How does a binder cover a patch of β-strands rich in ring-shaped side chains, with a greasy leucine and a charged aspartate on neighbouring loops? It has to bury nonpolar surface without stranding polar groups that water would otherwise satisfy. That is the problem posed by this site on the (S)-ureidoglycine aminohydrolase cupin domain-containing protein from Candidatus Methylacidithermus pantelleriae. Nothing here was tested at the bench: structures and binding effects alike are computed.

The target sequence: MYLRPREREKALKREVHLGFFFPPKEKSRYGIPMSKGVAMKIQVQSHPPKEKLEALQVDQWPIWTKEPSRFPWHYDSSETCYILEGEALVTPLGANESVRIREGDLVHFPAGLSCHWEVVRPIRKRYRLGASPAQEP

The starting nanobody: QVQLVESGGGLVQAGGSLRLSCAASGSISSFNMVGWYRQAPGKQRELVAAIDSDGTTYYADSVKGRFTLSRDNAKNTVYLQMNSLKPEDTAVYYCNVASRPRYWGQGTQVTVSS

Here is the predicted structure of the unmutated complex.
């Protein structure tokens, strides 16, 4: 279970710099079928270029830590995070396969996702809450 | 304001059954995902089971096949049916809304005697 600072969300809306968060047609890292109207999958980019991290201003995002544990989570809003340390397995509820996230991964959790987290090694991550690209009128 | 209320705990013999309830009192903005945890004396709180708004469930290995979650969305209530109880299931059981804002209940004691 983790807590996030809530008051820092508006300064981090840089969706144009997060190209891999548009619904990709080629890949799914979990067993949930891709929806045509909404991307409901966890997206992972391992070791993104430093230029991308700088453009996103990841070093200004709040830090969250968690010791090894298991907890459920529902994403009412999307979250993008960069894993500084550790390892977790995140399994969308009902899915057959987990998504592994670990040091060096830039990860996007879509709004509406329900999942189970297992922190395998203590996690340190930088994170930003954001609106999904699919929320426009 | 909003409280989660656990009920249904008690003392039961090994092999017996109990049904726990988790209900929201007051106005709650989200009841999309509810987790059940337990904490035995001297141990860390551990996740037991979870259920989302669609009724999809997760169970810890230690309780699979013995515990069953269900929900009544009209009442904002989740039920944990616990069968084939063992002494090692003895703990305080807590429910929790697993999203923002986070709500915890006060807990209900389950004691399983030999």
């Amino acid at each position: 279970m983790y807590l996030r600072p809530r008051e820092r969300e508006k300064a981090l809306k840089r969706e144009v710099h997060l190209g891999f968060f548009f619904p990709p047609k080629e890949k799914s890292r979990y067993g949930i079928p891709m929806s045509k109207g909404v991307a409901m999958k966890i997206q992972v980019q391992s070791h993104p270029p430093k230029e991308k991290l700088e453009a996103l201003q990841v070093d200004q995002w709040p830090i969250w830590t968690k010791e090894p544990s298991r907890f459920p989570w529902h994403y009412d809003s999307s979250e993008t995070c960069y894993i500084l340390e550790g390892e977790a397995l995140v399994t969308p509820l009902g899915a057959n396969e987990s998504v592994r996230i670990r040091e060096g991964d830039l990860v996007h959790f879509p709004a509406g996702l329900s999942c189970h987290w297992e922190v395998v090694r203590p996690i340190r991550k930088r994170y930003r809450l954001g609106a999904s690209p699919a929320q426009e009128p | 304001q909003v409280q989660l209320v656990e009920s249904g705990g008690g003392l039961v013999q090994a092999g017996g059954s109990l049904r726990l309830s988790c209900a929201a009192s007051g106005s709650i903005s989200s009841f999309n995902m509810v987790g059940w945890y337990r904490q035995a004396p001297g141990k860390q709180r551990e996740l037991v089971a979870a259920i989302d708004s669609d009724g999809t469930t997760y169970y810890a290995d230690s309780v699979k096949g013995r515990f069953t979650l269900s929900r009544d969305n009209a009442k904002n209530t989740v039920y944990l049916q616990m069968n084939s109880l063992k002494p090692e299931d003895t703990a305080v059981y807590y429910c929790n809304v697993a999203s923002r804002p986070r709500y915890w209940g006060q807990g209900t004691q389950v004691t399983v005697s030999s």

Residues are numbered sequentially along each chain, not by an antibody scheme. At the outset, the nanobody's CDR3 pairs backbone to backbone with target H74, its CDR1 reaches target D76, and its CDR2 lies against target L93. Each design changes the parent sequence, meaning the best one so far.

Q: Binder P101, in CDR3, has no steady contact with the target. Assuming the P101R variant were built, would it beat the parent sequence at binding?

A: Probably not; it is predicted to fall far short, with no reliable placement on the target. Contacts don't explain this, but proline restricts the backbone and may hold CDR3 in shape.

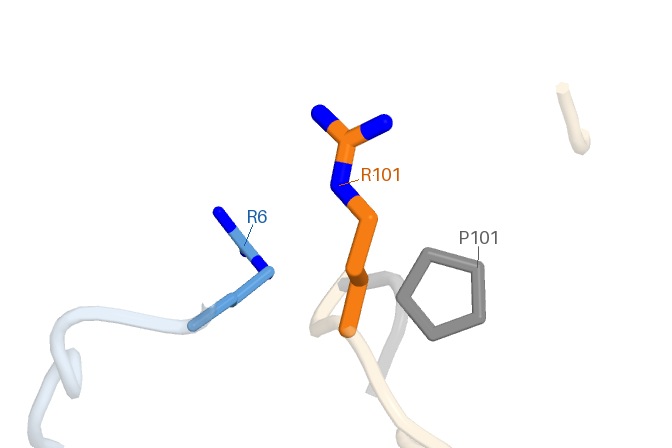
P101R laid onto the parent's pose near target R6, with the old side chain gray, the new one orange and target residues blue. Each close-up shows one of several predicted models, with close polar atoms joined by dashes; the text counts only contacts that most of the models share.

Q: Binder M33, in CDR1, rests on target P72, H74, L93 and S114, while Y58, in CDR2, hydrogen-bonds to target R70 and H116. True or false: M33I, Y58N and P101R together change predicted binding very little.

A: False; it deteriorates sharply, and no convincing complex forms. P101R does as much alone, so this says little about the other two changes.

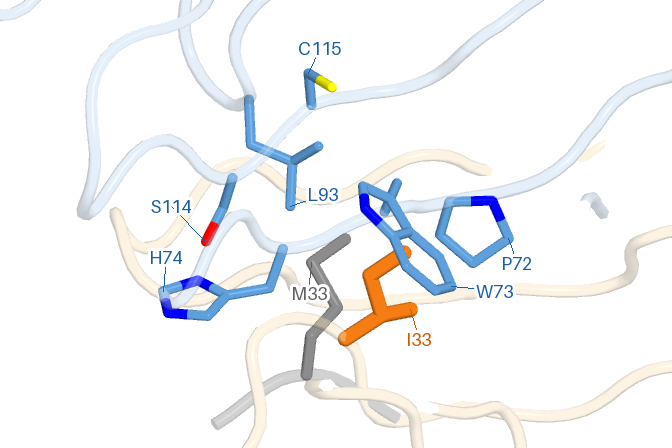
M33I laid onto the parent's pose, among target P72, H74, L93 and S114.

Q: Binder T56, in CDR2, lies against target L93. Could you tell me whether T56R tends to improve or spoil predicted binding?

A: It tends to improve it, and R56 joins the parent sequence. The arginine still touches L93. Its long hydrocarbon stem may cover the leucine better than threonine does, while its charged tip can stay in water.

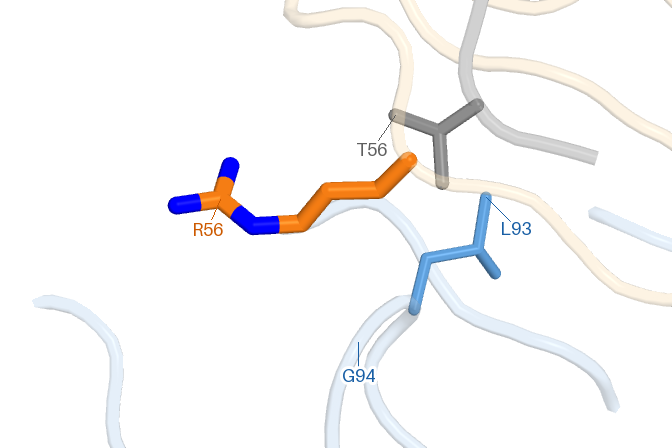
T56R beside target L93 and G94.

Q: Binder D54, in CDR2, has no steady contact; Y58 stacks against and hydrogen-bonds to target H116; and R102, in CDR3, leans on target W73 and P137. Do D54G, Y58N and R102Q together weaken modelled binding?

A: No, they strengthen it, and all three are carried forward. G54 stays out of contact, N58 only grazes target L93 and H116, and Q102 sits against target Y2 and W73. Binder R56 also gains a hydrogen bond to the backbone of L93. The smaller residues may let CDR2 settle closer, but no single change can take the credit.

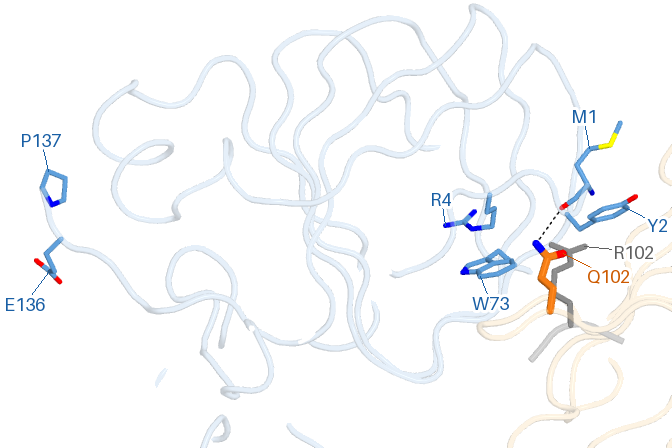
R102Q with target Y2, W73 and P137.

Q: Binder A50, in CDR2, touches target P72, R56 holds target L93, and Q102 meets target Y2 and W73. Would swapping the parent sequence for the A50I, R56W, Q102F variant improve our hit?

A: No, the prediction is a major setback, with no dependable binding arrangement. Isoleucine may crowd P72, and tryptophan may be unable to reproduce arginine's backbone hydrogen bond, but the three effects cannot be separated.

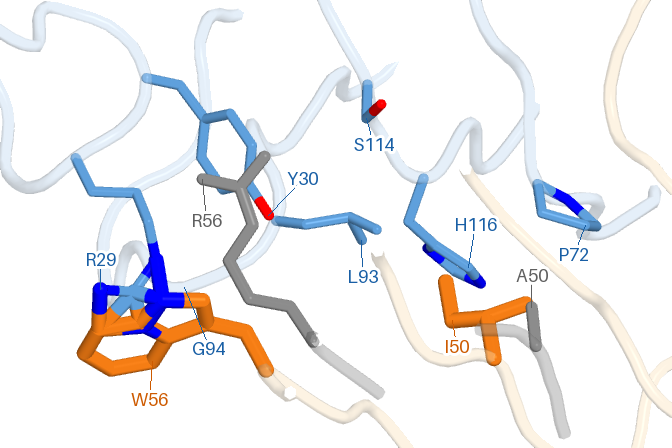
R56W and A50I near target P72, L93 and H116.

Q: Binder G35, at the end of CDR1, just brushes target P72. Assuming G35D were built, would it outdo the parent sequence?

A: Probably not; it is expected to bind far less well. The nanobody adopts a different pose, in which D35 forms a salt bridge with target K66. The original fit likely has no room for a charged group beside P72, and the new ion pair does not compensate.

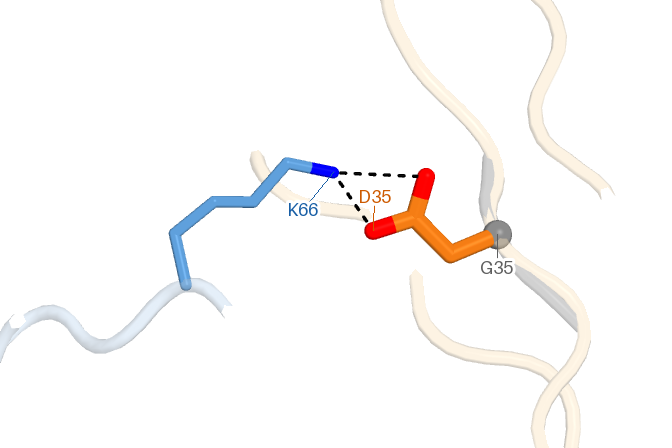
G35D and target K66, with the old binder laid onto the new pose.

Q: Binder M33 now contacts target P72, H74 and L93. True or false: M33L changes predicted binding very little.

A: True, so the parent sequence stays. L33 touches target P72, W73, H74 and S114 but no longer L93, and binder D52 loses its contact with S114. Leucine is nonpolar and close to methionine in size, so it plausibly fills the same space in a slightly different way.

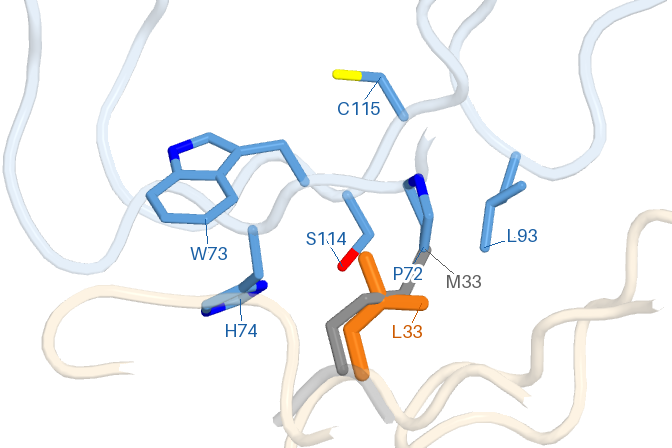
M33L among target P72, W73, H74, L93 and S114.

Q: Binder N32, in CDR1, hydrogen-bonds to target H74 and D76, M33 sits among P72, H74 and L93, and R56 grips L93. I would appreciate knowing whether N32Y, M33I and R56G together improve or spoil modelled binding.

A: They spoil it badly, leaving the nanobody without a credible position. The design removes an amide suited to two polar partners, puts a branch next to the backbone at 33, and strips away the side chain covering L93. Any of these could be responsible.

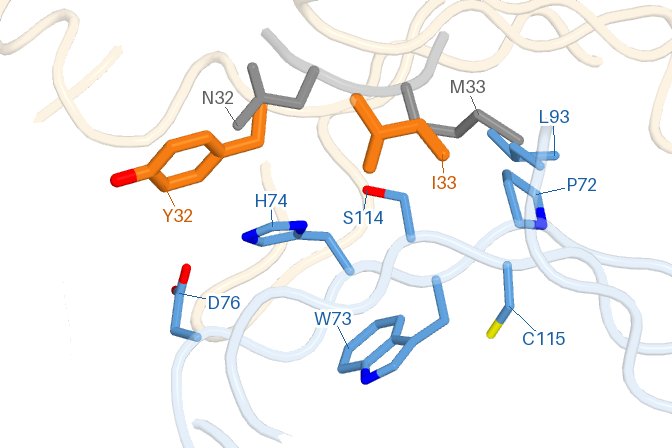
M33I and N32Y near target P72, H74, D76 and L93.

Q: Binder D52, in CDR2, nestles against target L93 and S114. Does D52L weaken predicted binding?

A: Yes, it does, severely, and no trustworthy pose remains. Leucine might seem a natural partner for L93, but it is bulkier than aspartate and cannot accept hydrogen bonds that may help shape CDR2.

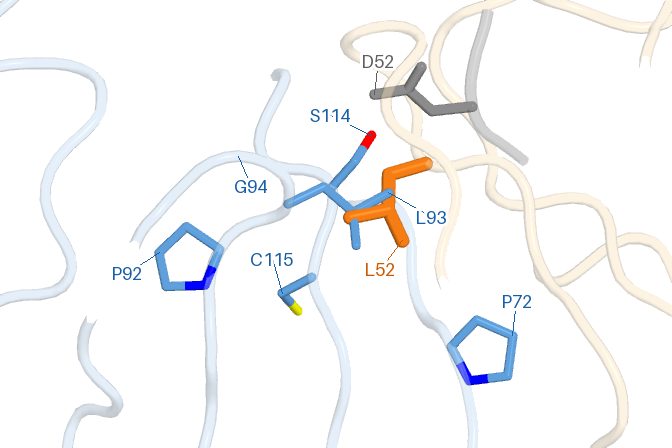
D52L laid onto the parent's pose, near target L93 and S114.

Q: Would D52R, at the same spot against target L93 and S114, improve our hit?

A: No, it is a large predicted setback, again without a well-defined complex. Arginine reverses the charge and adds considerable length. It suits L93 from binder position 56, but position 52 probably offers less room.

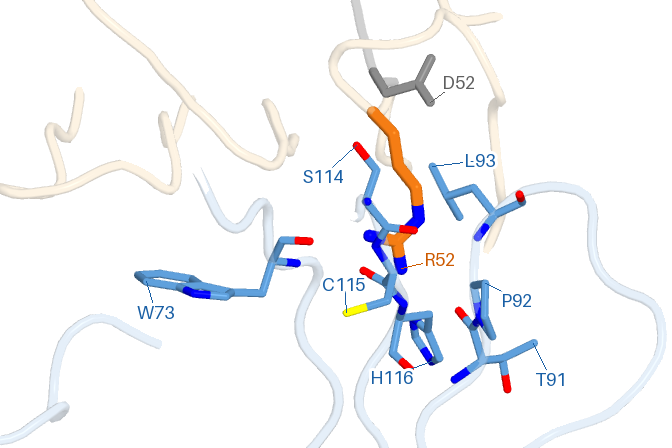
D52R laid onto the parent's pose, near target L93, S114 and H116.

Q: Binder N58 makes only glancing contact with target L93 and H116. Assuming N58G were built, would it bind better than the parent sequence?

A: Probably not; it is predicted to fall short. The pose shifts, leaving G58 skimming target F20, F21 and F22, with binder framework residue L47 against F20. Binder M33 loses target H74, and D52 loses target S114. Even a lightly engaged side chain may help seat the nanobody, or glycine may loosen its strand.

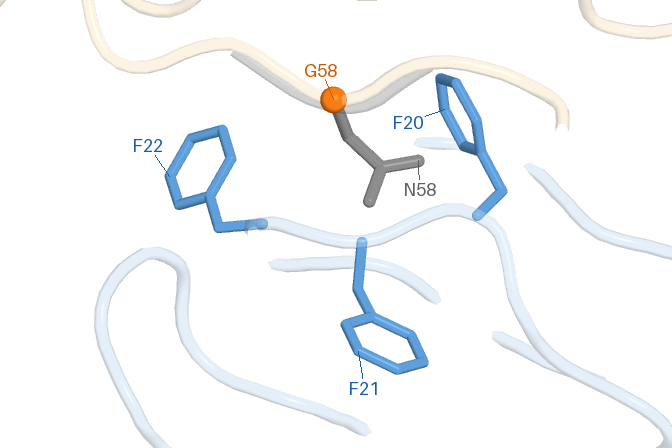
N58G near target F20, F21 and F22, with the old binder laid onto the new pose.

Q: Binder S99, in CDR3, lies against target H74. True or false: S99N makes little difference to computed binding.

A: True, and the change is not kept. N99 touches H74 just as serine does, so the amide apparently fits without adding anything useful.

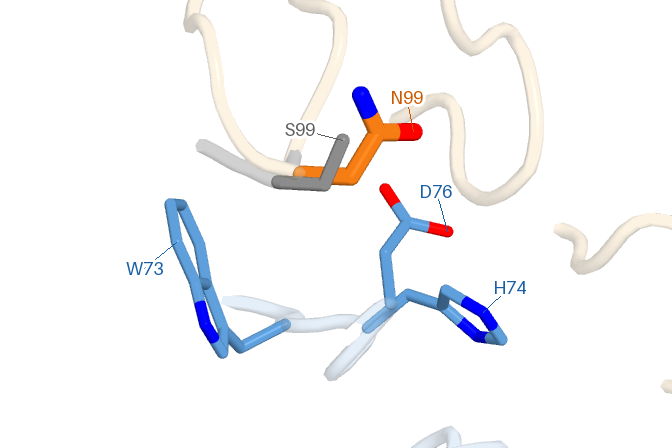
S99N beside target W73, H74 and D76.

Q: Back at binder D52, against target L93 and S114, could you say whether D52E tends to improve or spoil predicted binding?

A: It spoils it greatly, and the nanobody finds no convincing place to sit. Glutamate keeps the charge and adds just one methylene group. Taken with leucine and arginine, this suggests that aspartate's short reach and exact geometry matter, and that charge alone is not enough.

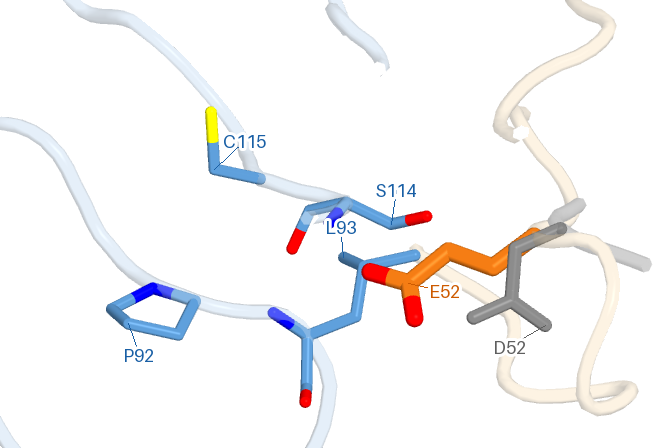
D52E laid onto the parent's pose, near target L93 and S114.

Q: With binder S99 resting on target H74, does S99I weaken modelled binding?

A: Yes, by a wide margin. I99 still touches H74, but the pose shifts: binder R100 moves against target W73, and binder S30 and N32 lose their hydrogen bonds to target D76. Isoleucine branches right next to the backbone, which may be awkward so close to where CDR3 pairs with the target's strand.

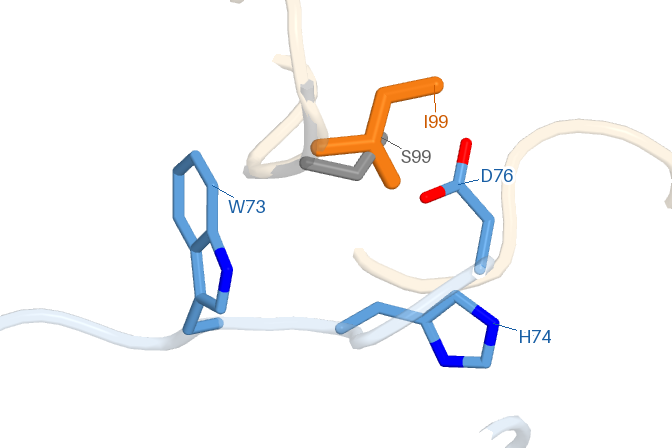
S99I beside target W73, H74 and D76.

Q: Binder S30, in CDR1, hydrogen-bonds to target D76, M33 contacts P72, H74 and L93, and Q102 meets Y2 and W73. Would the S30Y, M33Y, Q102D variant improve our hit?

A: No, it is predicted to be a serious step back, with no reliable pose. Tyrosine may overfill the space at 33, and aspartate is a poor companion for the target's aromatic rings, though neither explanation is tested separately.

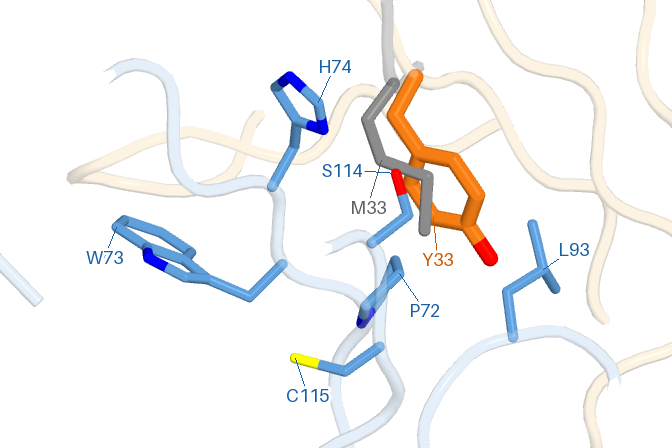
M33Y among target P72, W73, H74, L93 and S114.

Q: Assuming S99M were built, replacing the binder serine that touches target H74, would it beat the parent sequence?

A: Probably not; they are predicted to be even, and serine stays. M99 contacts target H74 and D76, while binder S30 and N32 lose their hydrogen bonds to D76. The isoleucine design loses the same bonds, so that loss alone is unlikely to explain its result. Methionine's flexible, unbranched shape probably fits more easily.

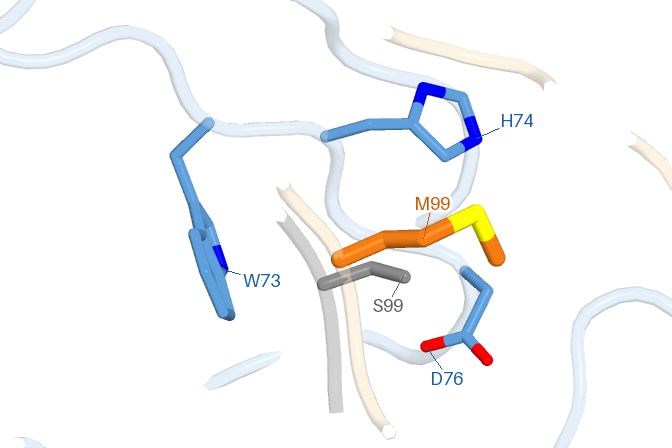
S99M beside target W73, H74 and D76.

Q: Binder A50 presents its methyl group to target P72. True or false: A50P changes predicted binding very little.

A: False; it deteriorates a great deal. P50 touches target P72 and L93, but the pose shifts. Proline lacks a backbone NH and may distort the nanobody strand leading into CDR2, outweighing the added contact.

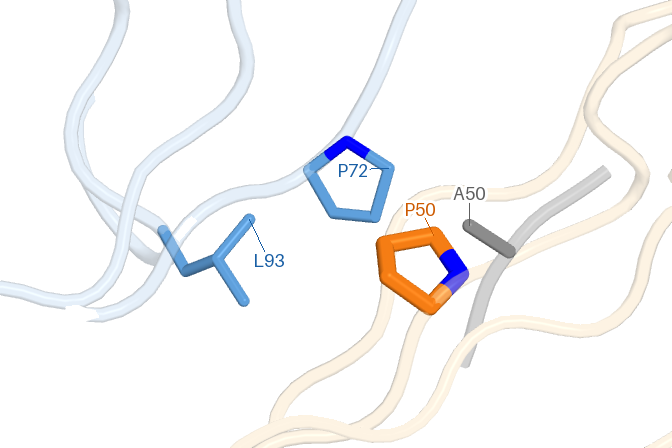
A50P against target P72 and L93.

Q: Binder S30 hydrogen-bonds to target D76. Could you let me know whether S30G tends to improve or spoil computed binding?

A: It seems to do neither, and the parent sequence stands. G30 has no steady contact with the target. The serine's bond is probably worth little because it lies at the rim, where water can replace it.

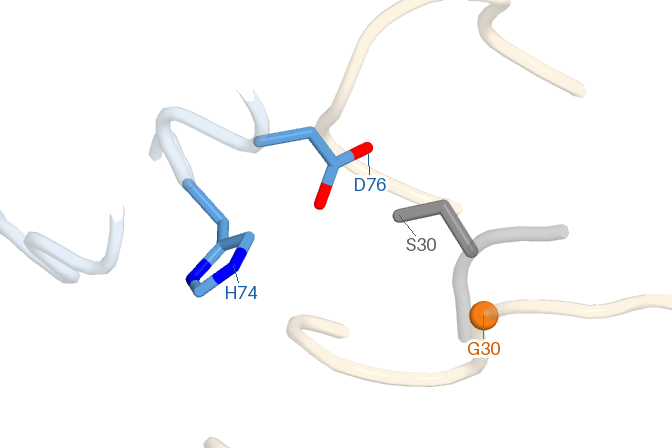
S30G near target H74 and D76.

The best design overall carries D54G, T56R, Y58N and R102Q. It is predicted to bind far better than the starting nanobody, with a confidently modelled interface.

Its sequence: QVQLVESGGGLVQAGGSLRLSCAASGSISSFNMVGWYRQAPGKQRELVAAIDSGGRTNYADSVKGRFTLSRDNAKNTVYLQMNSLKPEDTAVYYCNVASRPQYWGQGTQVTVSS

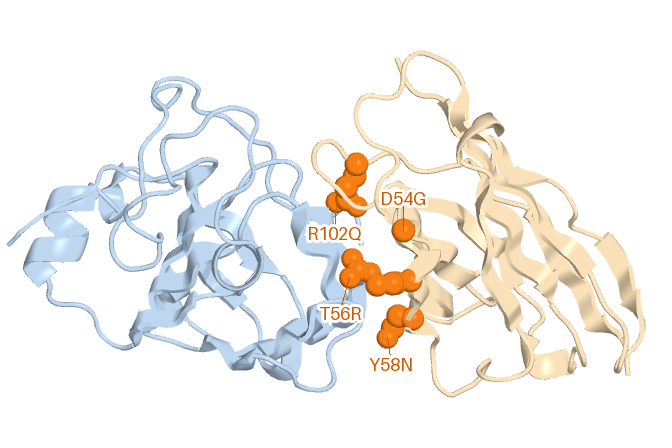
The final complex, with the target pale blue, the binder pale orange and the side chains that differ from the start as orange spheres.

The predictions favor a binder that fits closely around target P72, H74 and L93. Binder L47, A50 and A98 supply nonpolar contact with P72, and A98 pairs its backbone with H74. Position 33 takes methionine or leucine, while G35 and A50 are best left as they are. Target L93 is served by a short aspartate at binder 52 and an arginine at 56 that both covers it and hydrogen-bonds to its backbone. Binder N32 offers an amide to target H74 and D76, and Q102 lies against target Y2 and W73, although neither position is tested alone. Position 58 does better with asparagine than glycine. There is more freedom at 30, which can lose its side chain, and at 99, which accepts serine, asparagine or methionine.

The predictions argue against a bulkier or longer side chain at binder 52, aspartate at 35, proline at 50, isoleucine at 99 and exchanging P101 for arginine. A new contact appears to be worth little here if the nanobody has to move to make it.